# Nanobody mutants against a Lysinibacillus sphaericus S-layer homology domain-containing protein

Target sequence: MASAAGFSDVAGNDHEVAINALADAGIINGYADGSFKPNQTINRGQVVKLLGRYLEAQGQEIPADWNSKQRFNDLPVTAEEELVKYAALAKDAGVFNGSNGNLNASQTMQRQQMAVVLVRAIKE

Starting nanobody: QVQLQESGGGSVQAGGSLRLSCVASGSTDSIRQTDWYRQAPGKQRELVAGINTFGLTMYGDFVKGRFTISRDNAKNTVYLQMDSLKPEDTAVYYCAAIPRGSRTSRDGYWGHGTQVTVSS

Co-folded model of the target and the binder:
Amino acid sequence: MASAAGFSDVAGNDHEVAINALADAGIINGYADGSFKPNQTINRGQVVKLLGRYLEAQGQEIPADWNSKQRFNDLPVTAEEELVKYAALAKDAGVFNGSNGNLNASQTMQRQQMAVVLVRAIKE
Amino acid sequence: QVQLQESGGGSVQAGGSLRLSCVASGSTDSIRQTDWYRQAPGKQRELVAGINTFGLTMYGDFVKGRFTISRDNAKNTVYLQMDSLKPEDTAVYYCAAIPRGSRTSRDGYWGHGTQVTVSS
Repeated sequence: MASAAGFSDVAGNDHEVAINALADAGIINGYADGSFKPNQTINRGQVVKLLGRYLEAQGQEIPADWNSKQRFNDLPVTAEEELVKYAALAKDAGVFNGSNGNLNASQTMQRQQMAVVLVRAIKE
Repeated sequence: QVQLQESGGGSVQAGGSLRLSCVASGSTDSIRQTDWYRQAPGKQRELVAGINTFGLTMYGDFVKGRFTISRDNAKNTVYLQMDSLKPEDTAVYYCAAIPRGSRTSRDGYWGHGTQVTVSS
């Protein structure tokens, strides 16, 4: 059985090690053309949900009050259920505290920056 | 083995909506990401959307918020909600599953595709 091929577009990238480690763990994935697309954008809400689901897979429980205690000024408990749940878990675990009380779910970053954020959060 | 079956394609006028479904069967425990790709005649296949087991989504640049990918694990189904459809969205839409041991859908399982036609 062949091992997973390397990405065509991350050699020499400052974050190559982080990208490859997360990909081998199945936490992030590439595209059908063999690329990772390190400069493509992703939003903070996606990162928060990924962090929360990772913490849950590691055995942490979604807070019992996820749907009654608002944790970010811009995230009412009536918003998207998965985002509310996993933002609560990530916040209470201390791995995602937001900015000035806000989650800023629609704020974007590059995929290579996502890899750095995820590695730092997971290693803590 | 994993088998994927797309459905929900069809014809719609510009501005309309469609919801595509991708039902997985077989060794579905091995799937760690499911993607939608599309291919129009004479063009290369391109990512529309993807979702992994941790809920991370990705979208092609052309989507611009018009499409939403979601997953129902109880039904082994991944959905693509397509709103504000344009004639440029006309293509065959393929579902692909990335199994454990792969980093991309290149070596994954693919459905047969479902046609989406958007008329002006």

The site combined a loop spanning target G26–G34 with helices bearing target D24, Q46, L50, R53 and M114. In the starting model, the nanobody's CDR2 lay against the helical surface around target L50, while CDR1, CDR3 and some framework residues met the loop.

Every structure and effect here was predicted, and none was measured. Numbering is sequential along each chain rather than by an antibody scheme, and residues belong to the nanobody unless marked "target". Each mutant was compared with the working design, the best sequence up to that point.

## 1. F54P, I98D, T104R

F54 in CDR2 rested against target I27, L50, R53 and Y54. In CDR3, I98 touched target N29, and T104 touched target F7, G30, Y31 and G34.

The mutant came out behind the starting design in the prediction, with no reliable binding pose. Losing an aromatic ring from a largely hydrophobic patch could explain this, as could introducing charges beside the target loop.

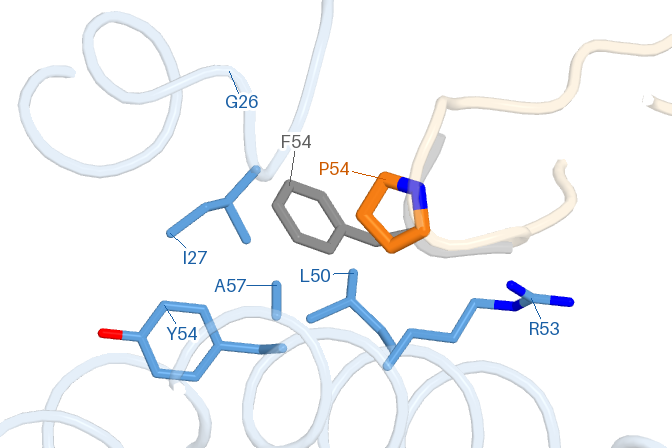
F54P near target I27, L50, R53 and Y54, with the mutant overlaid on the earlier pose (old side chain gray, new orange, target blue). Throughout, dashed lines are the polar contacts of just the one model drawn; the discussion ignores those that don't recur across predictions.

## 2. R32I, F54Y, M58S

R32 in CDR1 only grazed target N29. F54 occupied the patch around target L50, and M58 lay against target Y31.

Predicted binding was stronger, and this became the working design. I32 settled against target G26 and N29, and S58 hydrogen-bonded to target Y31. Y54 kept the ring's contacts and added a hydrogen bond from its backbone to target R53. A compact hydrophobic residue may suit the loop better than a flexible arginine, but the credit could not be divided among the mutations.

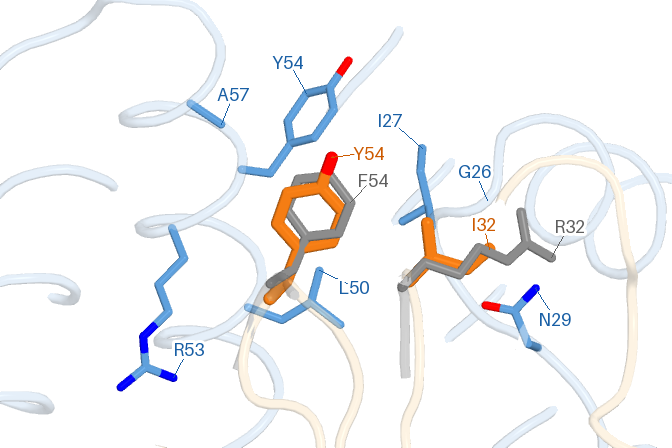
F54Y and R32I beside target G26, I27, N29, L50, R53 and Y54.

## 3. I32R, Y54F, T104S

Two reversions were combined with a smaller residue at 104. I32 had touched target G26 and N29, Y54 the patch around target L50, and T104 target F7, G30 and Y31.

Predicted affinity was far lower, and the pose became uncertain. The reversions may have undone useful contacts, though the starting design had docked with both R32 and F54, so the contacts alone did not explain so large a drop.

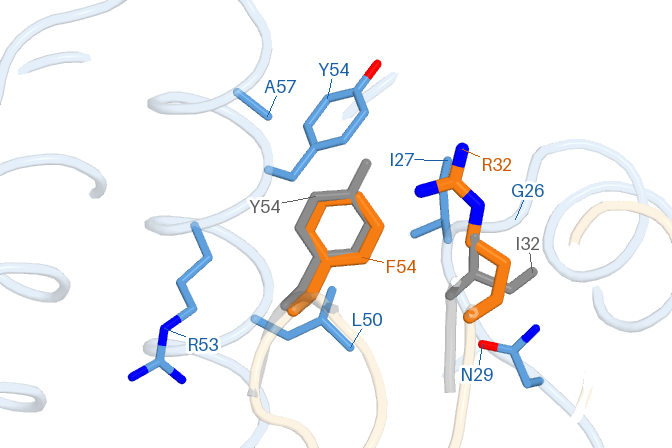
Y54F and I32R with target G26, I27, N29, L50, R53 and Y54.

## 4. L56R, S102G, S105A

L56 nestled against target L50 and M114. In CDR3, the backbone of S102 hydrogen-bonded to target N29, and S105 bonded to the backbone of target A32.

These mutations were predicted to impair binding severely, and no dependable complex emerged. Arginine probably suited the hydrophobic spot poorly, especially with target R111 nearby, while alanine lacked serine's hydroxyl.

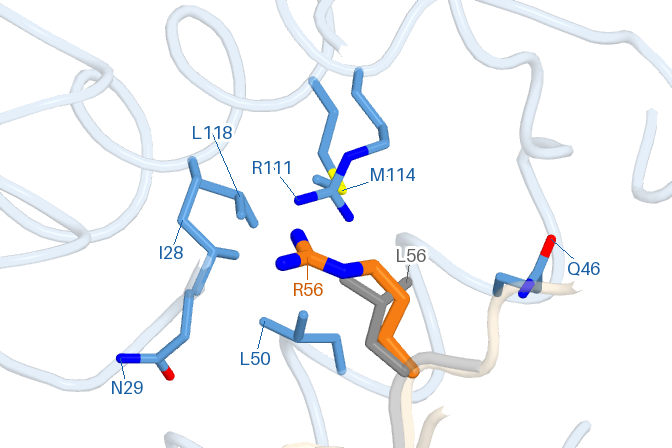
L56R near target Q46, L50, R111 and M114, with the mutant overlaid on the earlier pose.

## 5. D35T, N52F, L56G

D35 brushed target G30 and Y31, N52 hydrogen-bonded to the backbone of target I27, and L56 covered target L50 and M114.

The mutant came out far behind in the prediction and could not be placed with confidence. A phenylalanine side chain cannot make asparagine's hydrogen bond, and glycine offers no side chain to bury, so either CDR2 mutation was a plausible cause.

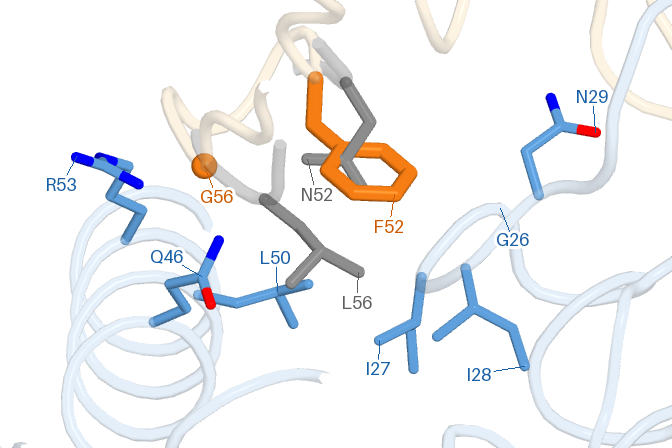
N52F and L56G among target I27, I28, N29, Q46 and L50.

## 6. I32D, D35N, T104D

All three original residues bordered the target loop: I32 at target G26 and N29, D35 loosely at target G30 and Y31, and T104 at target F7, G30 and Y31.

Predicted binding was much weaker, with no trustworthy pose. Aspartate is costly to shield from water, which may have mattered at 32 or 104, where uncharged residues had lain against the target.

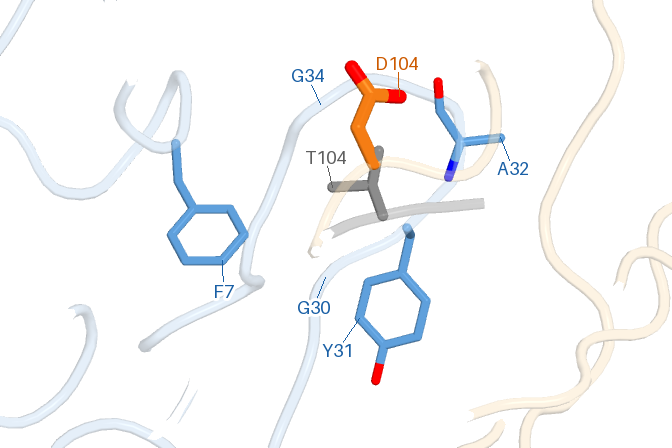
T104D near target F7, G30 and Y31, with the mutant overlaid on the earlier pose.

## 7. I32V, L56I, S105G

I32 contacted target G26 and N29, L56 contacted target L50 and M114, and S105 bonded to the backbone of target A32.

The mutant was predicted to bind far more weakly, and its placement was unresolved. Both hydrophobic swaps were conservative, so the fit may depend on side-chain shape. The missing hydroxyl at 105 was an equally possible explanation.

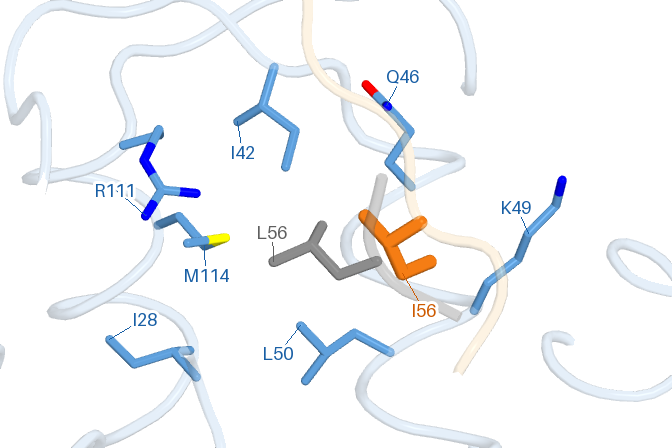
L56I facing target I42, Q46, L50 and M114.

## 8. Q33K, G55L, R106G

Q33 hydrogen-bonded to the backbone of target G30, and G55 just reached target R53. R106 leaned on target A32 and bonded to the backbone of target D33.

Predicted affinity dropped sharply, and no convincing pose was found. Removing the arginine side chain and altering the polar group at 33 may have loosened the hold on the loop. Leucine might also have crowded the CDR2 turn.

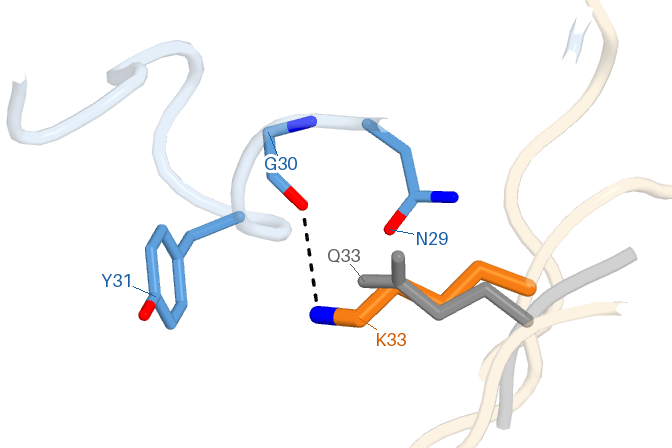
Q33K beside target N29, G30 and Y31.

## 9. Q33N, Y54F, S58M

Q33 bonded to the backbone of target G30, Y54 sat on the hydrophobic patch with its backbone bonded to target R53, and S58 bonded to target Y31.

This combination came out behind in the prediction. N33 touched and hydrogen-bonded to target N29 instead. F54 and M58 still touched their partners but lacked the hydrogen bonds. Elsewhere, I98 gained contact with target N29 while S102 lost its bond to it. The result suggested that the polar contacts around Y54 and S58 were useful, although Q33N could also have contributed.

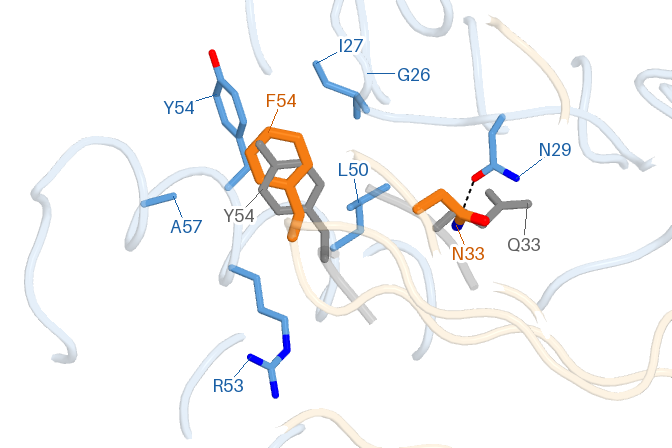
Y54F and Q33N with target I27, N29, L50, R53 and Y54.

## 10. G55T, I98V, R103S

G55 lay at the edge of target R53, and I98 skimmed target N29 and G30. R103 touched target F7, N20 and A23, hydrogen-bonded to target N20 and G30, and formed a salt bridge with target D24.

Predicted affinity was about the same, and the working design was kept. The pose shifted, leaving S103 with only slight contact to target A5. T55 touched and bonded to target R53, V98 met target A32, and D35 and Y37 gained bonds to the loop backbone. Q33 and Y54 lost their hydrogen bonds. The gains plausibly offset these losses and that of the arginine.

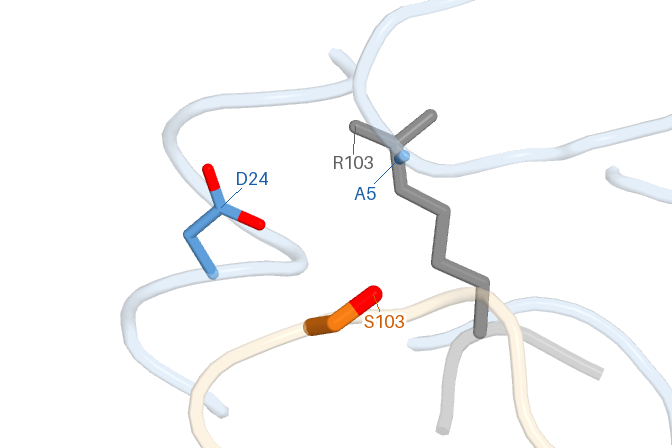
R103S with target A5 and D24, the earlier nanobody overlaid on the new pose.

## 11. L56G, S58G, T104N

L56 lay on target L50 and M114, S58 bonded to target Y31, and T104 adjoined target F7, G30 and Y31.

Binding was much weaker in the prediction, and the complex had no well-defined arrangement. The glycines removed interface side chains and probably made CDR2 more flexible. Every mutant that replaced L56 had fared badly, though each carried other mutations too.

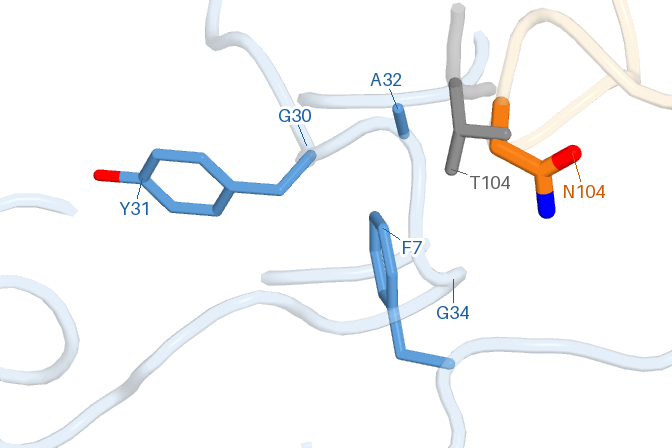
T104N near target F7, G30, Y31 and G34.

## 12. D35T, Y59L, S105N

D35 made marginal contact with target G30 and Y31. Y59 bonded through its backbone to target Q40, and S105 bonded to the backbone of target A32.

The set was predicted to impair binding greatly, leaving the pose in doubt. Leucine could in principle keep a backbone bond, so the contacts offered no clear explanation at 59. Changing the short polar residues beside the loop may have mattered more.

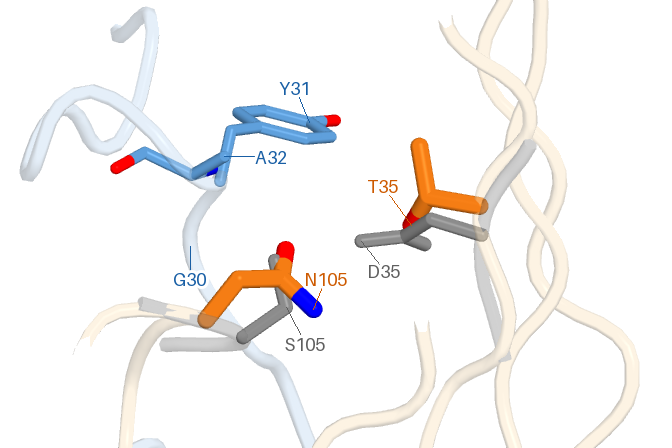
S105N and D35T beside target G30, Y31 and A32.

## 13. G55D, I98V, P99V

G55 scarcely met target R53, I98 grazed target N29 and G30, and P99 had no consistent target contact.

The mutant was predicted to bind more tightly and became the working design. D55 formed a salt bridge with target R53, V98 fitted against target Y31 and A32, and V99 remained without a steady partner. D35 gained contact with target Y31, and Q33 switched its bond from target G30 to N29. N52 lost its bond to target I27, and I32 its contact with target G26. Charge pairing and a closer fit at 98 were plausible reasons for the gain, but no mutation was isolated.

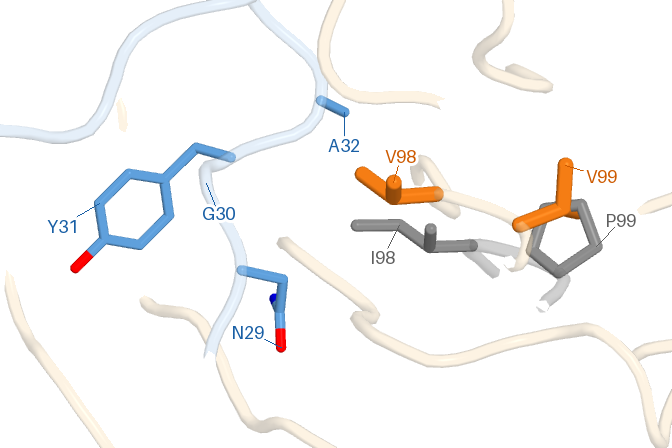
I98V and P99V with target N29, G30, Y31 and A32.

## 14. T104S

In the updated working design, T104 rested against target A5.

Predicted binding was essentially unchanged, and T104 was retained. S104 only brushed target A5 and G34, and Q33 lost its bond to target N29. The threonine methyl group apparently added little here, which hinted that the reversions mattered more in mutant 3, although the background differed.

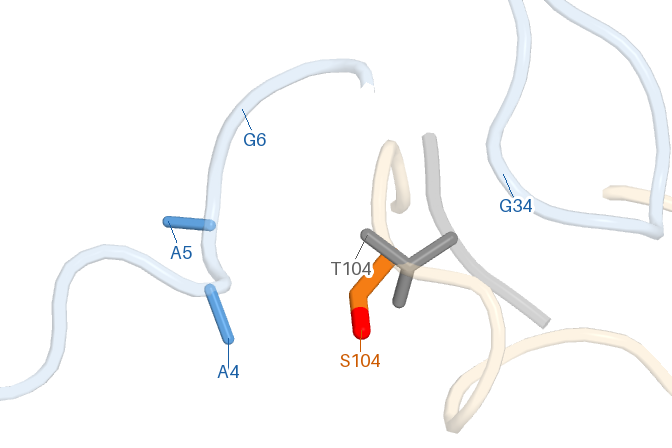
T104S near target A5 and G34.

## 15. G108S

G108, in CDR3, had no stable contact with the target.

Predicted affinity was higher, and the mutation was carried forward. S108 touched target A32 and hydrogen-bonded to its backbone. R103 also gained contact with target G6 and a bond to the backbone of target N20, while leaving target A23. The gain belonged to this single mutation, probably because a small hydroxyl-bearing side chain could reach the loop without crowding it.

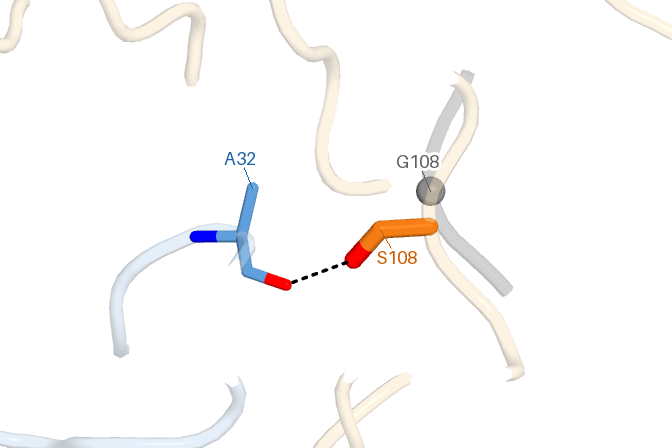
G108S beside target A32.

## Final design and target preferences

Mutant 15 was the best overall, carrying R32I, F54Y, G55D, M58S, I98V, P99V and G108S. Its predicted binding was far stronger than the starting design's, and its modelled interface was moderately confident.

Final sequence: QVQLQESGGGSVQAGGSLRLSCVASGSTDSIIQTDWYRQAPGKQRELVAGINTYDLTSYGDFVKGRFTISRDNAKNTVYLQMDSLKPEDTAVYYCAAVVRGSRTSRDSYWGHGTQVTVSS

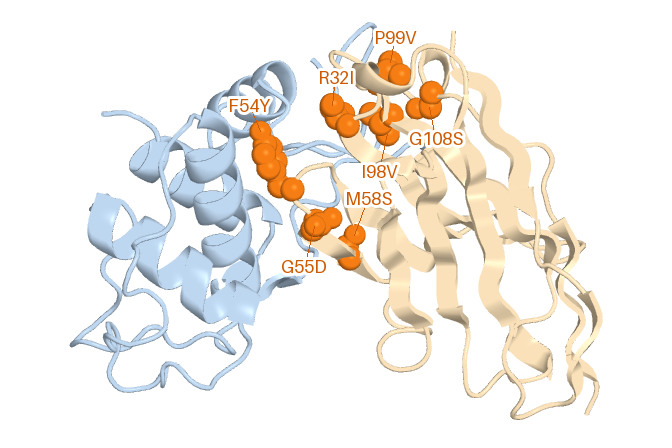
The whole final complex, with the target pale blue, the nanobody pale orange and side chains differing from the start as orange spheres.

On the helical surface, the predictions favored an aromatic residue at 54, preferably tyrosine, against target I27, L50, R53 and Y54, and leucine at 56 against target I42, Q46, L50 and M114. Aspartate suited 55 beside target R53, although the final model showed contact without the salt bridge. The backbones of T57 and Y59 bonded to target Q46 and Q40.

Along the target loop, they favored compact hydrophobic residues, I32 and V98, together with hydrogen-bonding groups: N52 to target I27, S58 to target Y31, and D35, Y37 and S108 to the backbone of target A32. R103 paired with target D24, though its loss could apparently be offset, and 104 tolerated threonine or serine.

The predictions argued against proline at 54, charges at 32, 98 or 104, and replacing D35, N52, L56 or S105. These cautions came from combined mutations, so each remained tentative.